Designing a minibinder against a secreted Streptomyces protein

Target sequence: MHITTPGAGRRRRTALAAAVGALLAGTVLASPARAAATATTCGMREGITMRDSVGNVFGRALYCDNLPSDVYARAAFDAPVTGWLVLSPSWFTCYTNGPKDTQGNTVWYYTQGDQVGEMPRIKAWGTVPAEVVQVPAGAAHPYPADLPRCPWY

Starting binder: MKFKILKEILSQYKKGKNIVELKGFKYYLYEDKKTGRVYLSIFFYNIKSGSLKSVKFVFKNLEELEKFIE

All structures and binding effects here are computed, and only experiments could confirm them.

1. Is binding predicted to survive N46S+F57Y intact? Yes, and it improves. Binder Ser46 grazes target Leu87 and Asp114, as asparagine did. Binder Phe57 packed against target Ala30 and Pro68, whereas Tyr57 only brushes Pro68 and Val86. The binder shifts: its Lys23 backbone gains a hydrogen bond to target Gln115, and its Ile5 leaves target Trp84. Neither mutation can be credited alone, and both enter the baseline, the best design so far.

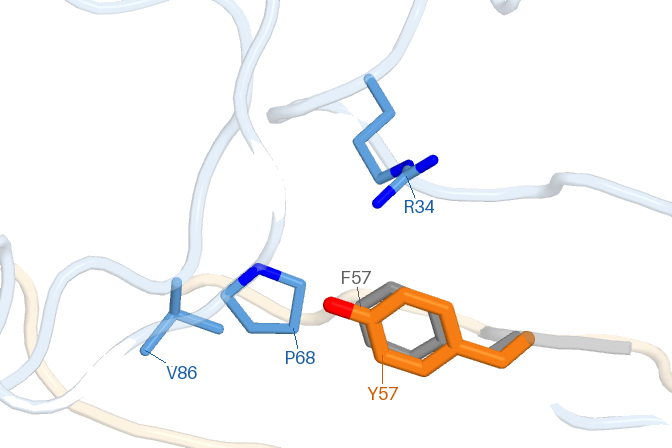
F57Y near target Arg34, Pro68 and Val86, with the old side chain gray, the new one orange and target residues blue. Each close-up shows one of several predicted models, with close polar atoms joined by dashes; some don't hold up in repeat predictions, and the text doesn't count them.

2. Does the G24N variant represent an improvement in predicted binding? No, a regression. The backbone of binder Gly24 hydrogen-bonded to target Gln115; asparagine merely rests against it, and binder Lys23 loses its bond there too. This loop may need glycine's flexibility, so Gly24 stays.

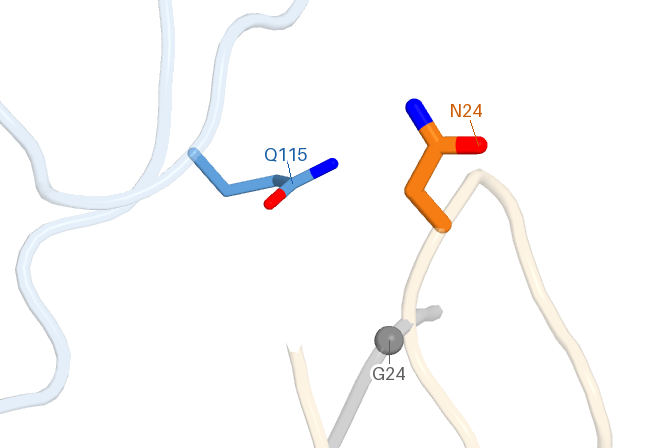
G24N beside target Gln115.

3. Is F68V expected to enhance or reduce affinity? It should reduce it. Phe68, on the binder's second helix, lies against target Pro68, while valine makes no lasting contact. Aromatic rings stack well on proline, and valine is probably too short to reach. The baseline stands.

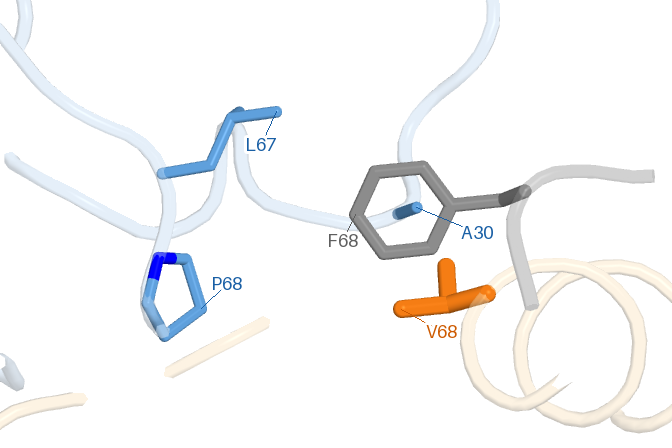
F68V near target Ala30, Leu67 and Pro68.

4. Does modelled binding hold up under F3V+K53R? No, it weakens. Binder Val3 still meets target Pro68, Ser69 and Trp84, and binder Arg53 still meets target Leu87. The unchanged partners do not explain the loss, though valine offers less nonpolar surface than phenylalanine. Neither is kept.

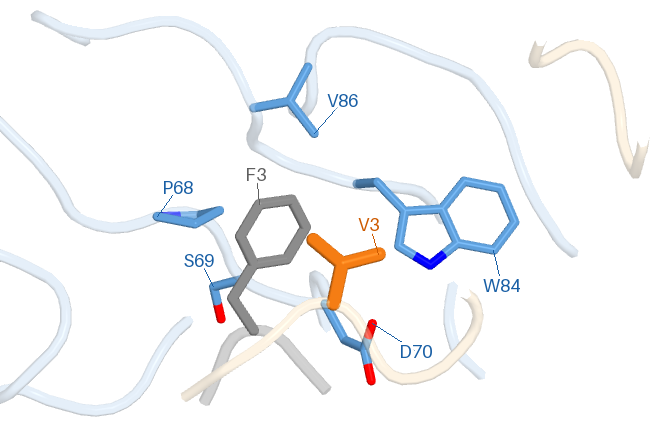
F3V among target Pro68, Ser69, Trp84 and Val86.

5. Does Q12E+Y57F+V58I improve predicted binding? No, it is a setback. Binder position 12 stays off the interface, the restored Phe57 packs against target Pro68, and binder Ile58 newly skims target Ala30, Pro32 and Ala33. These contacts reveal no clear cause, and all three mutations are dropped.

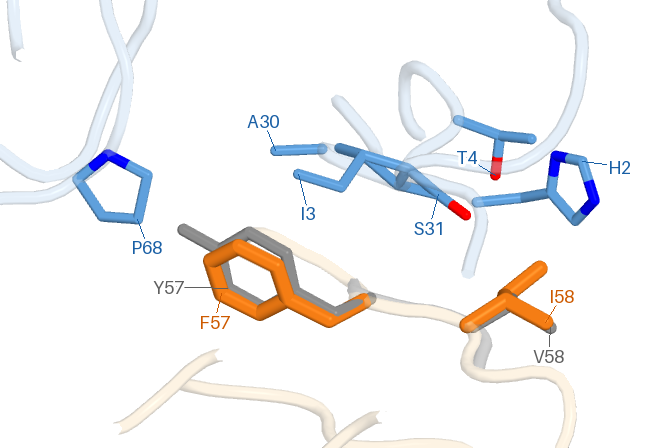
V58I and Y57F near target Ile3, Ala30, Ser31 and Pro68.

6. Should K48E+K53R raise or lower computed affinity? It should lower it sharply, and no reliable complex emerges. In the baseline, binder Lys48 forms a salt bridge with target Asp114 and a hydrogen bond to the backbone of target Gln112. Glutamate would bring like charges together. That is the likelier culprit, since K53R still allowed a complex in step 4. The baseline stands.

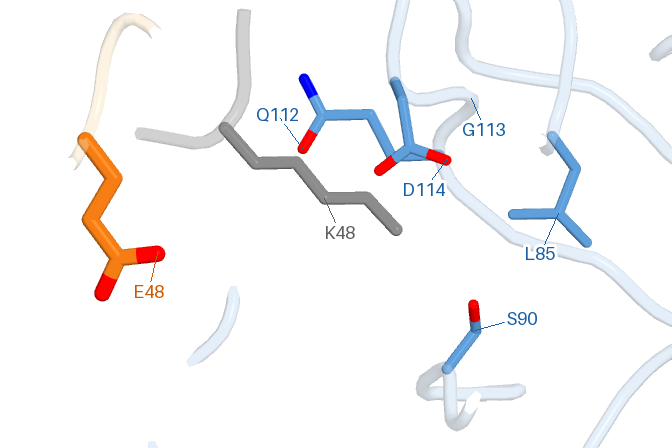
K48E overlaid on the baseline pose near target Ser90, Gln112 and Asp114.

7. Is binding expected to come through F3L+Y39F+V58Y intact? No, it weakens greatly, and the binder cannot be placed with confidence. Of the three binder residues replaced, only Phe3 had steady contacts, with target Pro68, Ser69 and Trp84. Losing its ring may matter, but so may a bulky Tyr58. None is kept.

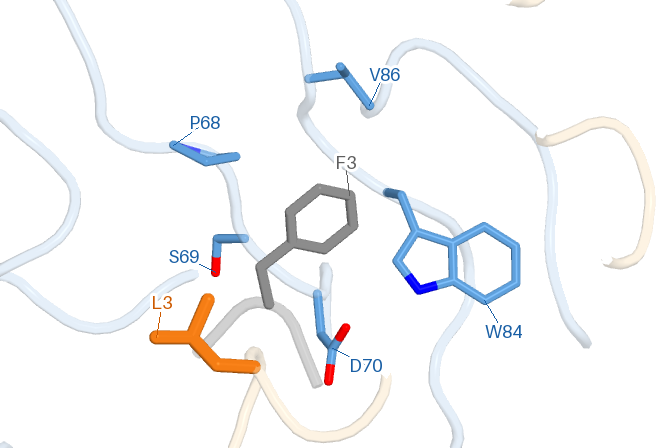
F3L overlaid on the baseline pose near target Pro68, Ser69 and Trp84.

8. Is the Y27F variant a better binder in the predictions? Yes, a large improvement. Neither the baseline's Tyr27 nor the new phenylalanine holds a steady target contact. Yet the binder resettles, bringing its Lys2, Ile5 and Ile47 against target Leu67, Trp84 and Gln112 respectively. Removing the hydroxyl from the binder's second strand seems to act indirectly. Phe27 joins the baseline.

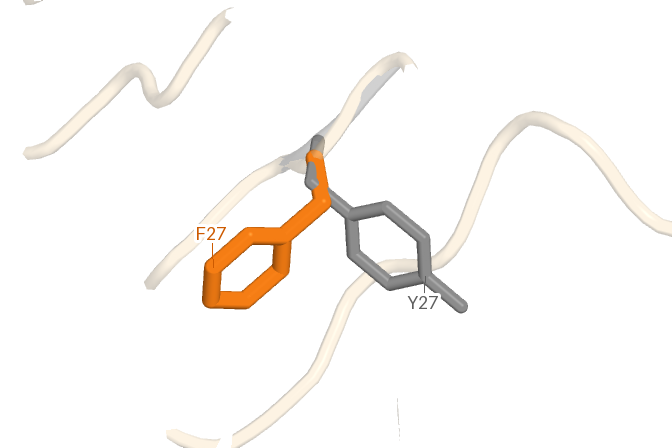
Y27F, with no target residue close enough to draw.

9. Is K2M+F44Y expected to strengthen or weaken affinity? Neither, to any clear degree. Binder Met2 keeps the backbone hydrogen bond to target Asp70, trading Leu67 for Phe77 and Pro129. Binder Tyr44 covers target Val86, Leu87 and Asp114 as phenylalanine did. Both positions look tolerant, unless their effects cancel. The baseline is unchanged.

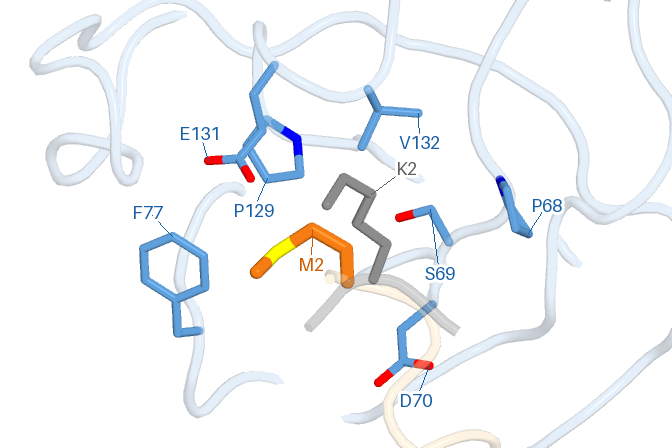
K2M near target Asp70, Phe77, Pro129, Glu131 and Val132.

10. Does predicted binding withstand K23Y? No, it weakens. Binder Tyr23 lies on target Trp84 as lysine did, and adds a backbone hydrogen bond to target Gln115. However, binder Lys2 loses target Leu67, Glu131 and Val132 as the pose moves, which may outweigh the local gain. Lys23 stays.

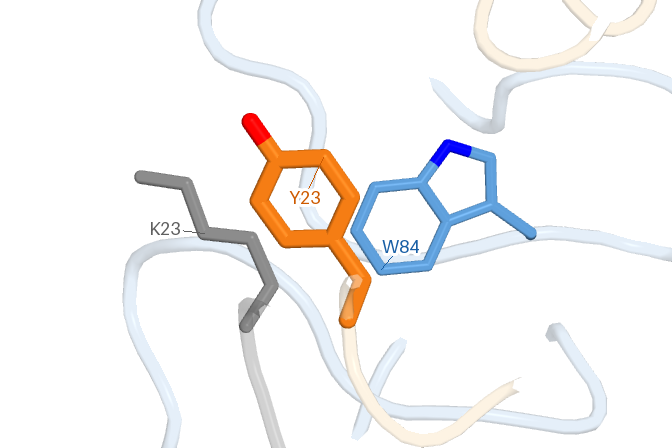
K23Y beside target Trp84.

11. Does Y57V represent an improvement in modelled binding? No, a large regression. Tyr57, on the binder's fourth strand, packs against target Ile3 in the current baseline, while valine finds no stable partner. Binder Ile5 also slips off target Trp84. A large ring probably helps seat the binder, so Tyr57 stays.

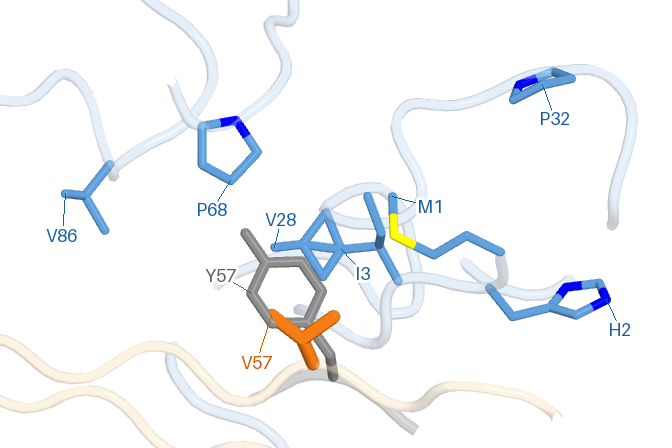
Y57V near target Ile3, Pro68 and Val86.

12. Is F3V+F25L+F59M expected to help or hurt affinity? It should hurt badly, leaving no trustworthy pose. Three binder rings go at once: Phe3 and Phe25, which both touched target Trp84 and Val86, and Phe59, which touched target Met1. Thinner cover over this nonpolar patch is a plausible cause, though the blame cannot be divided. All three rings stay.

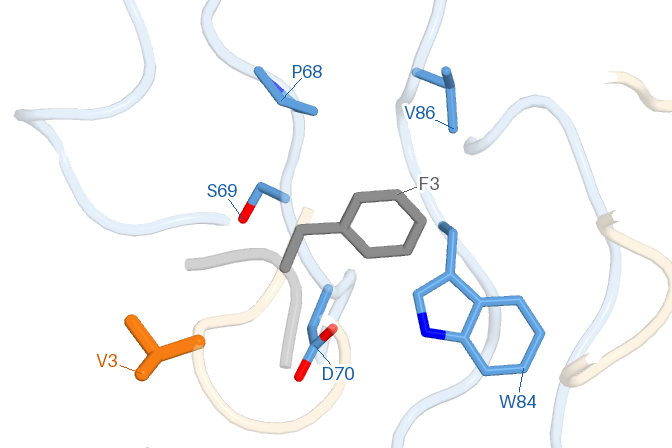
F3V overlaid on the baseline pose near target Pro68, Trp84 and Val86.

13. Does computed binding survive K23T+K48R+E64A intact? No, it declines. Binder Thr23 still touches target Trp84, and binder Ala64 loses only a glancing contact with target Met1. Binder Arg48 keeps the salt bridge to target Asp114 and adds hydrogen bonds to Ser90 and the Leu87 backbone. These richer contacts leave the decline unexplained, and the baseline stands.

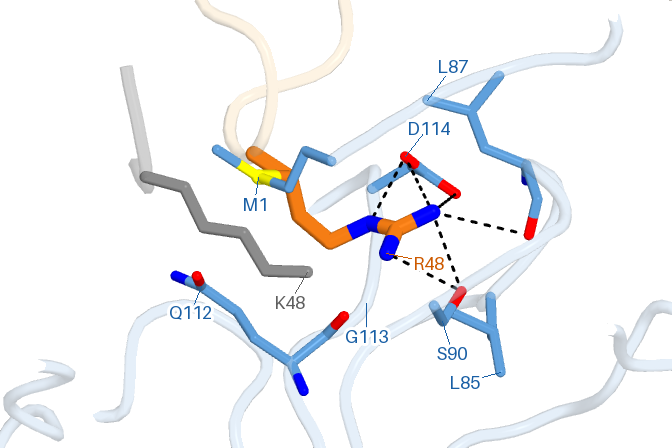
K48R near target Leu87, Ser90, Gln112 and Asp114.

14. Does K2R+Y45E+K48L make for better predicted binding? No, far worse. Binder Arg2 gains a salt bridge to target Glu131, but binder Leu48 gives up lysine's bonds to target Asp114 and Gln112. Binder Glu45 also brings a negative charge near Asp114. Poorer charge matching there may dominate, and the mutations are discarded.

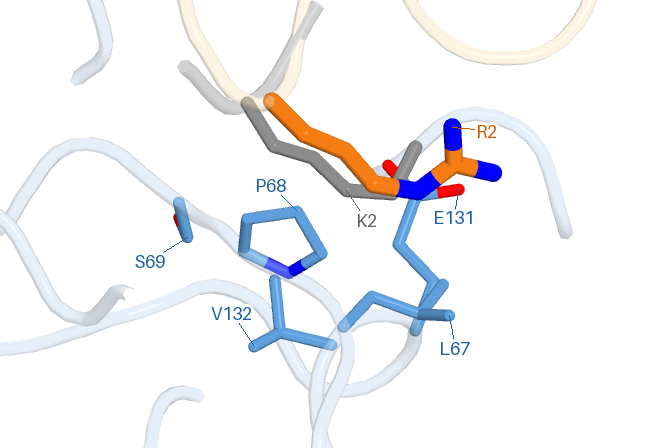
K2R near target Leu67, Ser69, Glu131 and Val132.

15. Is K56I+Y57P expected to enhance or reduce affinity? It should reduce it greatly. Binder Ile56, like lysine, only skims the target's N-terminal stretch, while binder Pro57 loses tyrosine's contact with target Ile3. Proline lacks both an aromatic ring and a backbone NH, so it may also disrupt the strand. Neither is kept.

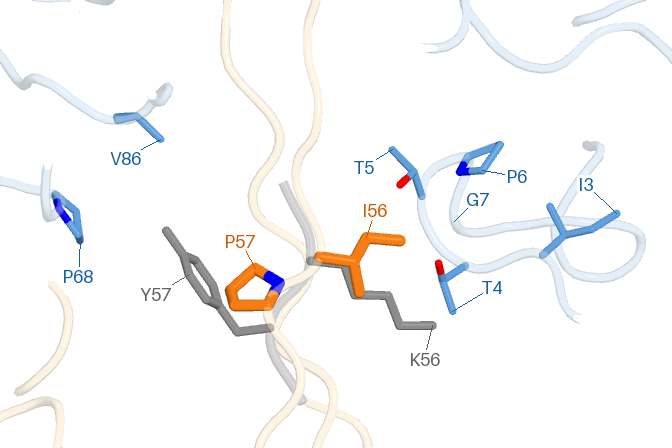
K56I and Y57P near target Ile3, Thr4, Thr5 and Pro68.

16. Does modelled binding hold up under I5L+E31K+S49V? Yes, and it improves. Binder Leu5 keeps isoleucine's contact with target Trp84, and binder position 31 stays off the interface. Unlike serine, binder Val49 packs against target Leu87, a natural nonpolar pairing. Binder Ser46 and the Tyr45 backbone gain hydrogen bonds to target Asp114 and Gln115 respectively, while binder Lys48 moves off Asp114. No mutation is tested alone, and all three enter the baseline.

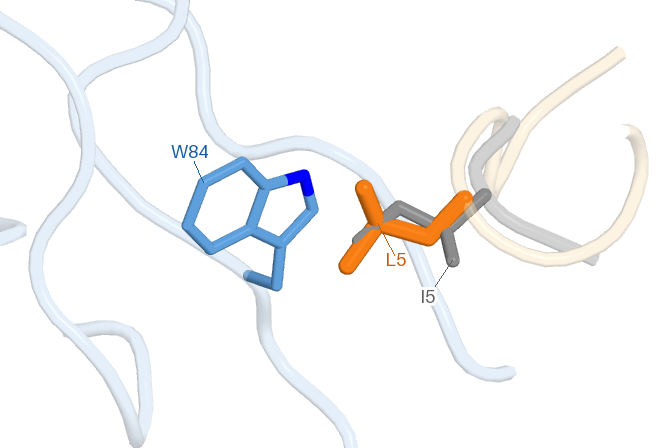
I5L beside target Trp84.

17. Does the L5A+K48D variant represent an improvement in predicted binding? No, a severe regression, with no dependable complex. Binder Leu5 rested on target Trp84, and binder Lys48 hydrogen-bonded to target Ser90 and lay against Gln112. Alanine probably cannot reach the tryptophan, and aspartate puts a negative charge near target Asp114, echoing step 6. The baseline stands.

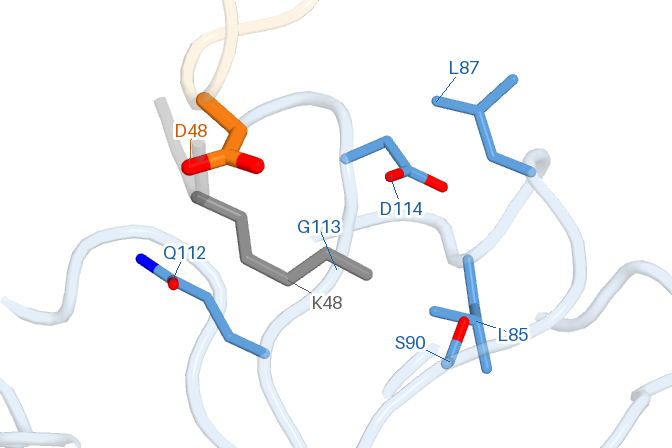
K48D near target Ser90, Gln112 and Asp114.

The best design comes from step 16. It carries I5L+Y27F+E31K+N46S+S49V+F57Y and is predicted to bind far better than the start, with a confidently modelled interface.

Final binder: MKFKLLKEILSQYKKGKNIVELKGFKFYLYKDKKTGRVYLSIFFYSIKVGSLKSVKYVFKNLEELEKFIE

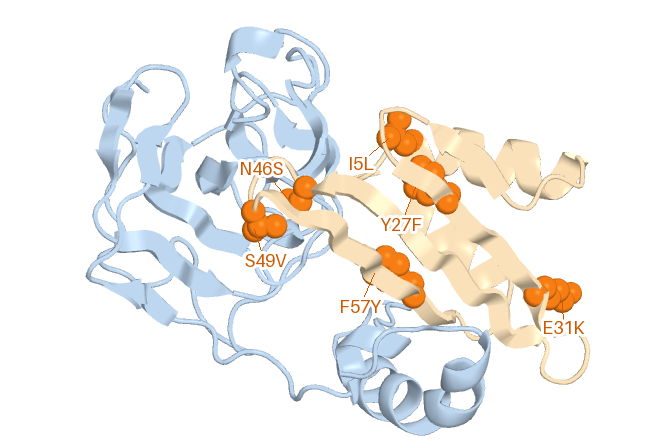
The final complex, with the target pale blue, the binder pale orange and the changed side chains as orange spheres.

The predictions favor a binder that covers the target's Pro68, Trp84, Val86 and Leu87 with sizeable, mostly nonpolar side chains. Binder Phe3, Tyr57 and Phe68 gather at Pro68; Phe3, Leu5 and Phe25 cover Trp84; and Phe44, Val49 and Val55 meet Leu87. Away from direct contact, position 27 does better with phenylalanine than tyrosine.

Polar contacts frame this patch. The backbones of binder Lys2 and Lys4 bond to target Asp70, while binder Tyr45, Ser46 and Ile47 bond to target Gln115 or Asp114. Lysine is favored at binder position 48, beside target Ser90 and Gln112, as is glycine at 24. The predictions argue against shrinking the rings at binder positions 57 and 68 and, from combined mutations only, against shrinking Phe3 or placing acidic residues near target Asp114.